Reshaping a nanobody against a Marinoscillum STAS/SEC14 domain protein

A lysine on a strand, among hydrophobic side chains and two arginines, marks the site that this nanobody addresses on the STAS/SEC14 domain-containing protein from Marinoscillum. All structures and binding effects here are predicted by a model, and none has been measured.

Target sequence: MSSSITLKDTSGQTFFFCIPIYERGIIKCTWTGNLMEISPAKEAALSIVQQLKETGYTKVIDDNRLGSGPWPDFMDWLRTDWINALLKTNLKSYAHVVSPDTNAKQPAYEIFNQTIKNVDFVTFGSYDMALNWLEEN

Starting nanobody: QVQLVESGGGLVQPGGSLRLSCAASGSISSFDMVGWYRQAPGEQRESVASMFGDDETNYADSVKGRFTISRDNAKNTVALQMNSLKPEDTAVYYCHASTFLTVDSSLYWGQGTQVTVSS

This is the structural model for those sequences.
């Protein structure tokens, strides 16, 4: 049984949670907005890949409502290395709930509004709409 | 529906202290995270202090050693003790509570309380 992942930055502050929601078959991720470092952010993004591989789930809800930005180098890595890693899992539907931070919101639309090899990436302004979309697809 | 109501803000001189309190209409023991955020004019809202579960506390680097978050489950309150206040601490402070360990994630915010540190 896969367990939750909690990640801390180099100062010991919790910045990210990634949990499997067993009753729904969804990997749920939450960013707390504490993080200012790219390397722990990459580790967090890769933990989503790890959880998908361990559970075999096909759905992610990635909750960035508390997040902040901008992170240009992180976004470049997400577009390439991270997307390629996600495509090696059973992922089919990825719901990105946007940060109210305008700078983080703008780059996210490019990554999370596309379909690649039958995997749908969609951006939502509302957590409930993202969840509903995942449960209908 | 959970309501969060802050109190304790005000005007204080540099070096002074304030204690913020946040009363919740529901049980605070049901939240996965409680905390305090602040926003100064023209800036993004930032995390100041948070508590995950009953005992894991986190603080922004700028407030470590000066601010202390606590919770009182019996009184259904979350508090922020702010000591050695600096003009840079001037902001609206928001109480926050969230559930995120289930799929029905909920975020609750208070209306905010103004803290002004000025000589």
């Amino acid at each position: 049984m896969s367990s939750s992942i909690t990640l801390k930055d180099t100062s010991g502050q919790t910045f990210f949670f990634c949990i499997p929601i067993y009753e729904r078959g969804i990997i749920k991720c939450t960013w707390t907005g504490n993080l200012m470092e790219i390397s722990p952010a990459k580790e967090a993004a890769l933990s989503i890949v790890q959880q998908l591989k361990e559970t075999g789930y096909t759905k992610v809800i990635d909750d960035n409502r508390l997040g902040s930005g901008p992170w240009p180098d992180f976004m470049d890595w997400l577009r390439t290395d991270w997307i390629n890693a996600l495509l090696k899992t059973n992922l089919k539907s990825y719901a990105h709930v946007v940060s109210p931070d305008t700078n983080a919101k703008q780059p996210a639309y490019e990554i999370f509004n596309q379909t690649i090899k039958n995997v749908d990436f969609v951006t939502f302004g509302s957590y409930d709409m993202a969840l509903n979309w995942l449960e209908e697809n | 529906q959970v309501q969060l109501v802050e109190s304790g803000g005000g005007l204080v001189q540099p070096g002074g202290s304030l204690r913020l309190s946040c009363a919740a209409s529901g049980s605070i023991s049901s939240f996965d995270m409680v905390g305090w955020y602040r926003q100064a004019p023209g800036e993004q809202r930032e995390s100041v202090a948070s508590m995950f579960g009953d005992d894991e506390t986190n603080y922004a680097d700028s407030v470590k050693g000066r601010f202390t978050i606590s919770r009182d489950n019996a009184k259904n309150t979350v508090a922020l003790q702010m000591n050695s206040l600096k003009p840079e601490d001037t902001a609206v402070y928001y109480c926050h509570a969230s559930t995120f360990l289930t799929v029905d994630s909920s975020l609750y915010w208070g209306q905010g309380t103004q803290v002004t540190v000025s000589s």

Numbering runs sequentially along each chain, not by an antibody scheme. The lysine is target Lys28, and the binder meets it with CDR3. Each candidate is made from, and compared with, the template, meaning the best design so far.

What does H96M do in CDR3?

Result: The candidate is superior by the score and becomes the template. Binder His96 rested against target Leu66, which methionine only grazes. Binder Gln44 gains contact with target Asp101, and binder Phe100 with Leu66, so the benefit may be indirect.

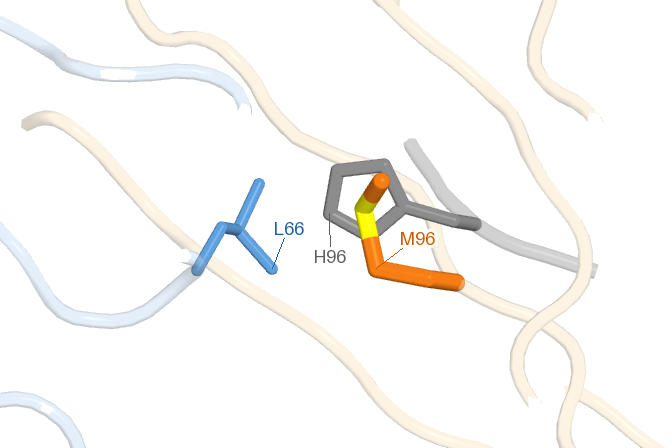
H96M beside target Leu66, with the old side chain gray, the new one orange and target residues blue. Only one of the repeated predictions is pictured each time, with dashes for its possible hydrogen bonds; the description keeps to bonds found in a majority of the models.

How does N58Y in CDR2 fare together with M96T?

Result: The score is about level, and the template stays. Binder Tyr58 keeps asparagine's contacts with target Gln13 and Asn34 and adds a hydrogen bond to the Asn34 backbone. Binder Thr96, like methionine, only brushes target Leu66.

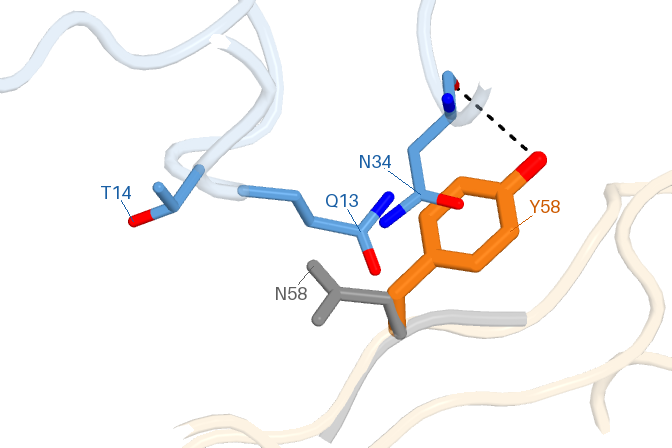
N58Y with target Gln13, Thr14 and Asn34.

What follows from V103E and S106Y, both in CDR3?

Result: This pair is superior by the score, and both replacements are carried forward. Binder Val103 lay against target Ile21 and Leu131. Glutamate keeps Ile21 and forms a salt bridge with target Arg24, despite the nearby negative charge of target Glu23. Binder position 106 has no steady contact before or after, so a polar partner for Arg24 is the likelier, though unisolated, cause.

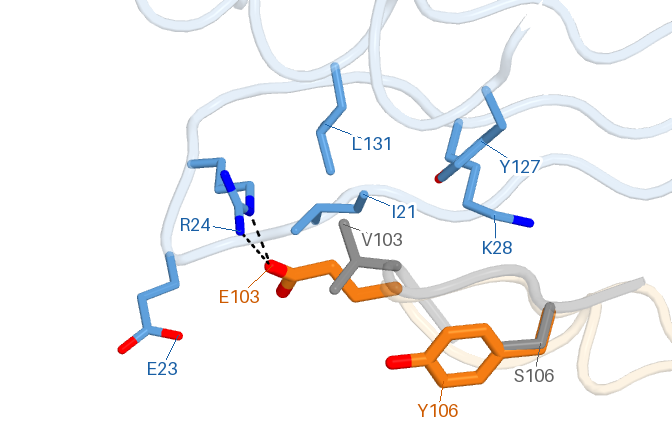
V103E and S106Y with target Ile21, Glu23, Arg24 and Leu131.

What if S50E in CDR2 accompanies E103W?

Result: By the score, the candidate is far inferior. Binder Trp103 reaches target Ile26 and Leu131 but gives up the salt bridge. Binder position 50 stays at the fringe of target Asn34, while binder Glu56 loses contacts with target Gln13 and Thr14. Either replacement could be responsible.

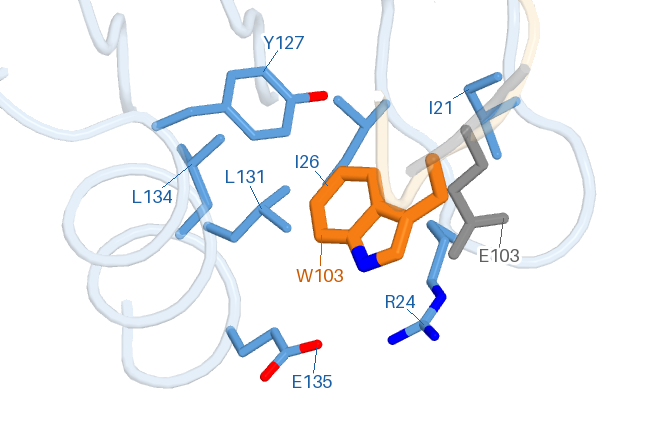
E103W with target Arg24, Ile26 and Leu131.

Does T57I in CDR2 make a difference?

Result: The score is essentially unchanged, as is the template. Both residues hydrogen-bond to target Gln13 through their backbone, which probably makes the side chain unimportant.

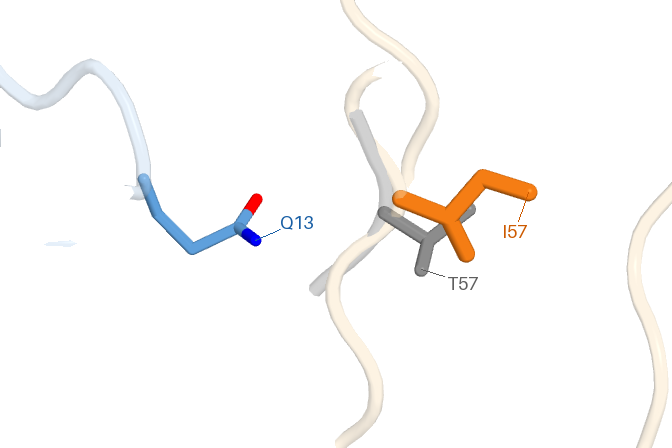
T57I beside target Gln13.

How does E103W fare when paired with N58L?

Result: The pair is inferior by the score. Binder Leu58 still touches target Gln13 and Asn34 but cannot make asparagine's hydrogen bond to Asn34. Tryptophan again trades the salt bridge to target Arg24 for wider nonpolar contact, which apparently does not repay the polar losses.

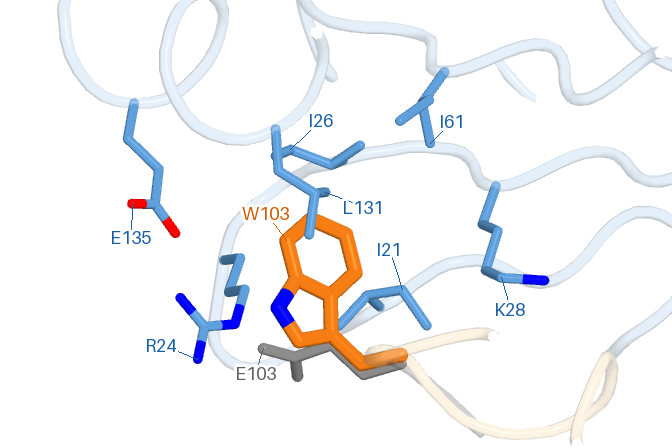
E103W with target Ile21, Arg24, Ile26 and Leu131.

What comes of F52I in CDR2 with T102G in CDR3?

Result: Superior by the score, this candidate becomes the template. Binder Ile52 keeps phenylalanine's contact with target Thr14 but loses target Phe17. Binder Thr102 only skimmed target Lys28, whereas Gly102 and nearby binder Asp104 now both hydrogen-bond to it through their backbones. Glycine's flexibility may let the loop settle there, though neither replacement is tested alone.

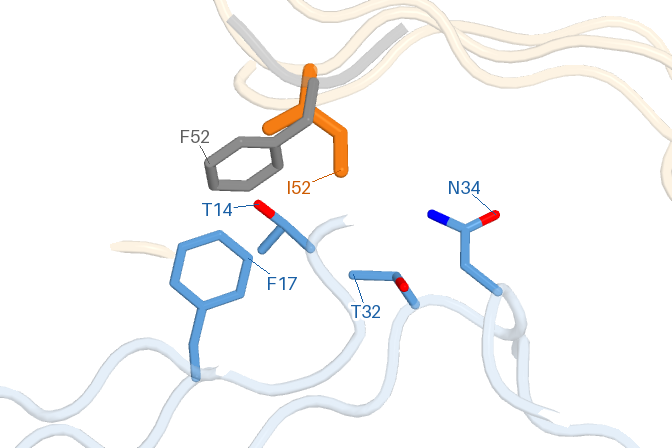
F52I with target Thr14 and Phe17.

What is the effect of D104F and L107D in CDR3?

Result: They make the design inferior by the score. Binder Phe104 retains the backbone bond to target Lys28 and adds contact with target Leu131. Binder Leu107 lay against target Arg65 and Leu66, while aspartate forms a salt bridge with Arg65 and leaves Leu66. That lost nonpolar contact is a plausible cost.

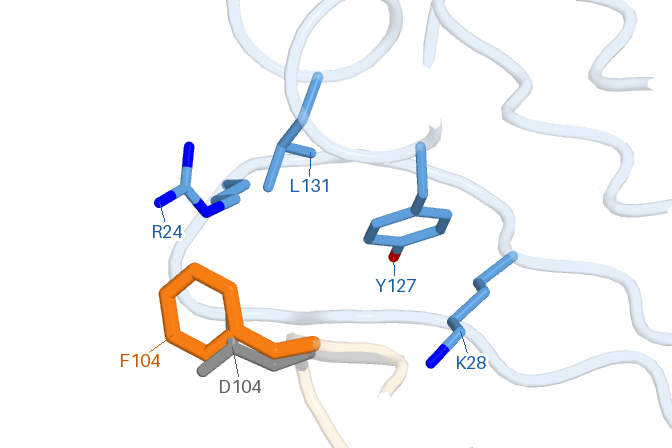
D104F with target Lys28 and Leu131.

What happens when M33L in CDR1 joins L107D?

Result: The candidate is far inferior by the score. Binder Met33 sat against target Thr32, but leucine finds no steady partner. Binder Asp107 hardly reaches target Arg65. Binder Leu101 and Trp109 also lose target Ile19 and Leu66, respectively, suggesting a broad loosening of the modelled interface.

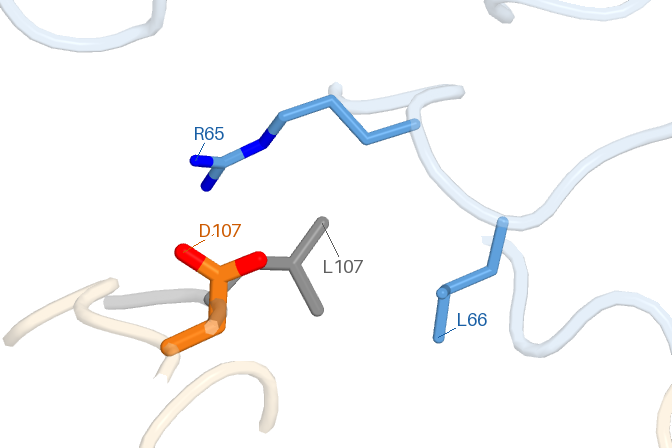
L107D with target Arg65 and Leu66.

How do E103S and Y106L compare with the template?

Result: They score about the same and are not kept. Binder Ser103 replaces the salt bridge to target Arg24 with a hydrogen bond, and no longer sets a negative charge near target Glu23. Binder Leu106 just brushes target Arg65. An uncharged polar partner for Arg24 may therefore suffice.

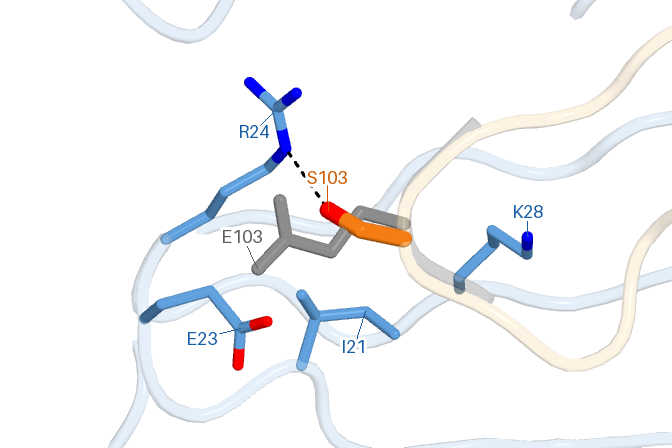
E103S with target Ile21, Glu23 and Arg24.

Where does M33L with G102T leave the design?

Result: It comes out inferior by the score. Binder Leu33 again loses target Thr32. With threonine back at binder position 102, the backbone bonds from positions 102 and 104 to target Lys28 disappear. Both losses may contribute.

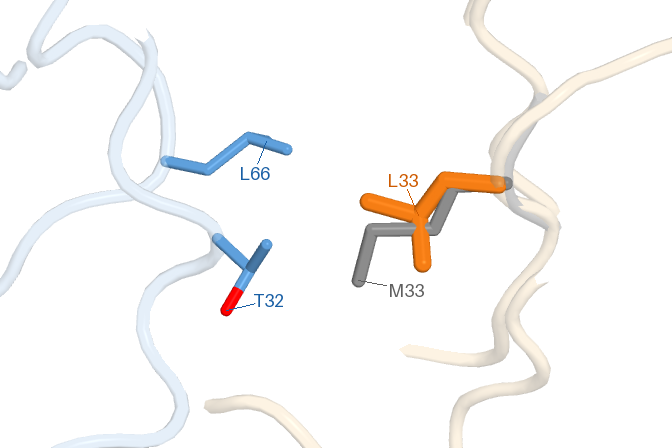
M33L with target Thr32 and Leu66.

What does L107D do alone?

Result: The single replacement is inferior by the score. Aspartate gains a salt bridge with target Arg65, but both it and binder Trp109 lose target Leu66. Nonpolar cover seems worth more here than a charge pair. L107D could thus explain the decline seen alongside D104F, and the larger fall alongside M33L suggests that losing binder Met33 has its own cost.

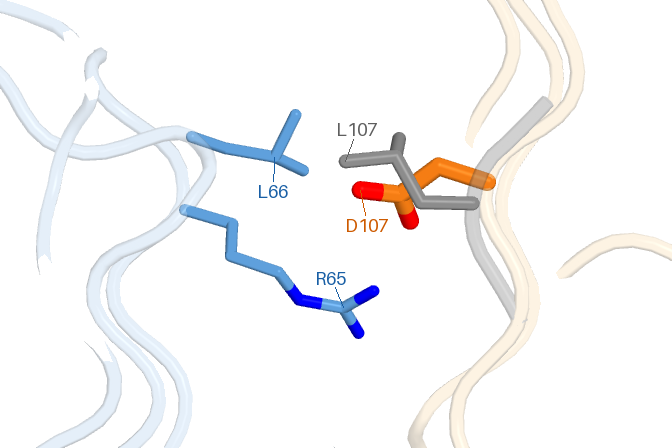
L107D beside target Arg65 and Leu66.

What about E56D in CDR2, combined with Y106N?

Result: The score is comparable, and the template stands. The shorter binder Asp56 loses the bond to the backbone of target Thr14, yet keeps another hydrogen bond to Thr14 and the salt bridge with target Lys8, which may be what counts. Binder Asn106 makes only glancing contact with target Arg65.

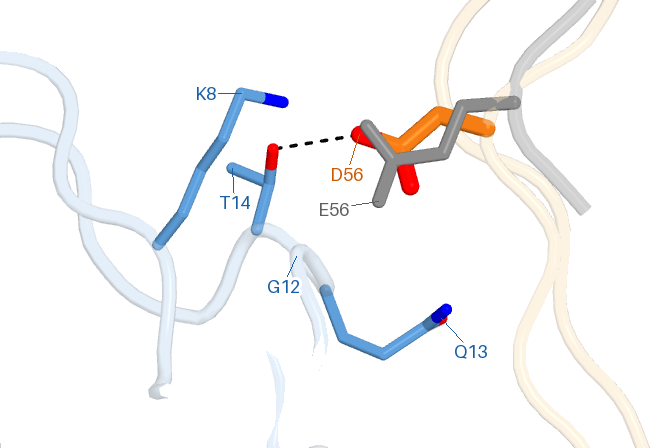
E56D with target Lys8 and Thr14.

How does CDR3 respond to S105I?

Result: The design is far inferior by the score. Binder Ser105 hydrogen-bonded to target Lys28 and touched target Tyr127. Isoleucine keeps Tyr127 but presses a nonpolar branch against target Lys28 and Asp63. Binder Asp104 loses its bond to Lys28, and binder Trp109 loses target Leu66. The likely problem is crowding charged groups while offering them no polar partner.

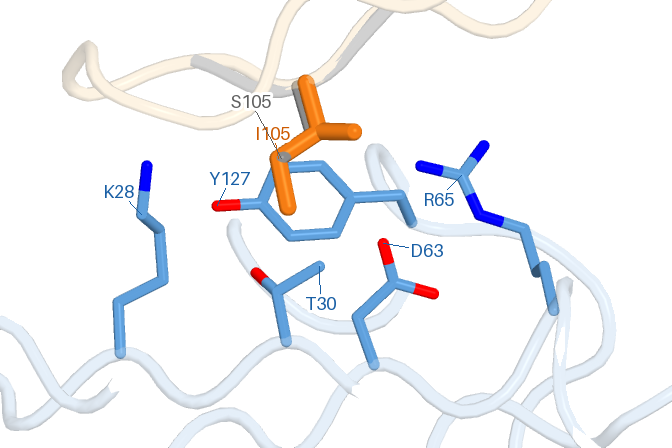
S105I with target Lys28, Asp63 and Tyr127.

What does E56R bring to CDR2?

Result: By the score, it is inferior. Glutamate's salt bridge with target Lys8 and hydrogen bonds to target Thr14 vanish, and arginine puts a positive charge near the lysine. Together with the tolerated aspartate, this suggests a preference for an acid.

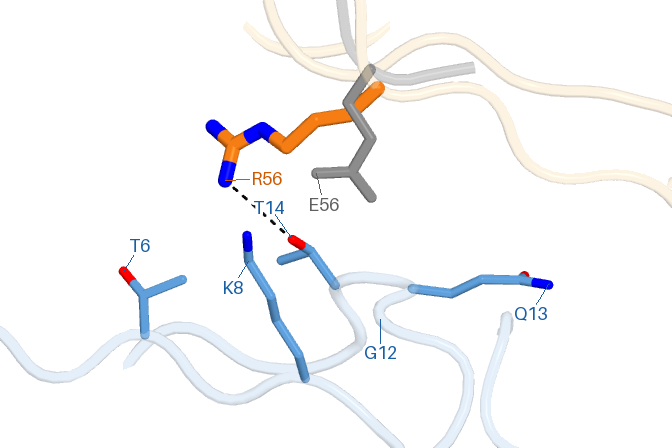
E56R with target Lys8 and Thr14.

What happens with I52V in CDR2 and F100S in CDR3?

Result: This candidate is far inferior by the score. No reliable arrangement of the complex emerges, so the new contacts cannot be read. Binder Ile52 had touched target Thr14, and binder Phe100 had rested on target Phe17 and Thr30. Removing the ring is the larger change and the likelier cause, but it is not isolated.

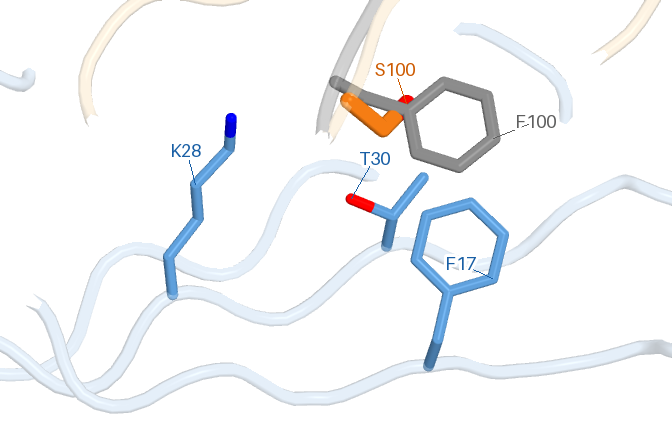
F100S with target Phe17, Lys28 and Thr30.

How does L101F in CDR3 perform?

Result: It proves inferior by the score. Binder Leu101 lay against target Phe17 and Ile19, whereas phenylalanine exchanges Ile19 for target Thr14. Binder Glu103 also loses its salt bridge to target Arg24 and its backbone bond to target Tyr127, as though the ring displaces the loop.

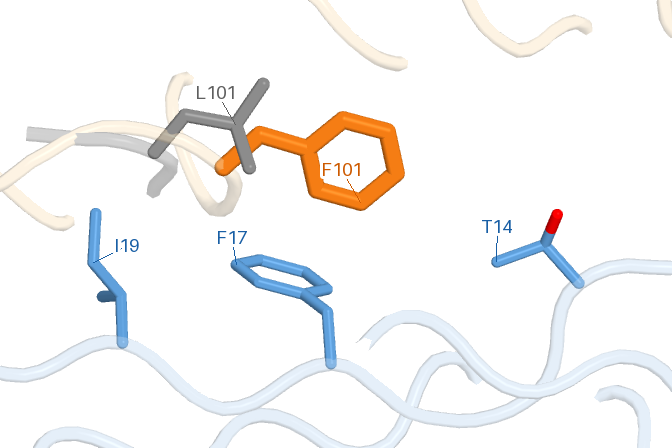
L101F with target Thr14, Phe17 and Ile19.

What do D104I and Y106H do together?

Result: The score barely moves, and the template is retained. Binder Ile104 exchanges the backbone bond to target Lys28 for contact with target Arg24, Tyr127 and Leu131, while binder His106 only grazes target Arg65. Gains and losses may cancel.

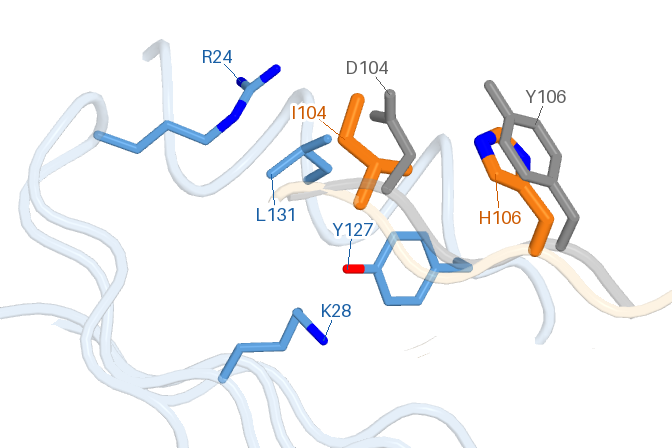
D104I and Y106H with target Arg24, Lys28, Tyr127 and Leu131.

The best design overall carries F52I, H96M, T102G, V103E and S106Y. It is far superior to the start by the score, and its interface is predicted with confidence.

Final nanobody: QVQLVESGGGLVQPGGSLRLSCAASGSISSFDMVGWYRQAPGEQRESVASMIGDDETNYADSVKGRFTISRDNAKNTVALQMNSLKPEDTAVYYCMASTFLGEDSYLYWGQGTQVTVSS

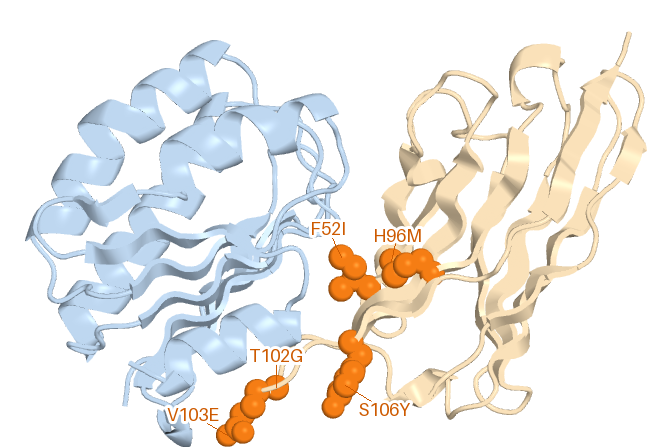
The final complex, with the target pale blue, the binder pale orange and side chains that differ from the start as orange spheres.

The predictions favor an interface carried mainly by CDR3, with small residues around target Lys28: serine at binder position 105 and probably glycine at 102. They also favor nonpolar cover, with binder Phe100 and Leu101 over target Phe17, Thr30 and Ile19, binder Met96, Leu107 and Trp109 around target Leu66, and binder Met33 on target Thr32. Binder position 56 appears to need an acid facing target Lys8, and position 103 an acid or small polar residue facing target Arg24. Binder positions 57, 104 and 106 look more permissive.

For predicted binding, the replacements to avoid are a bulky nonpolar residue at 105, a positive charge at 56, aspartate at 107 and phenylalanine at 101. On the weaker evidence of paired replacements, tryptophan at 103, leucine at 33 and loss of the ring at 100 are also disfavored.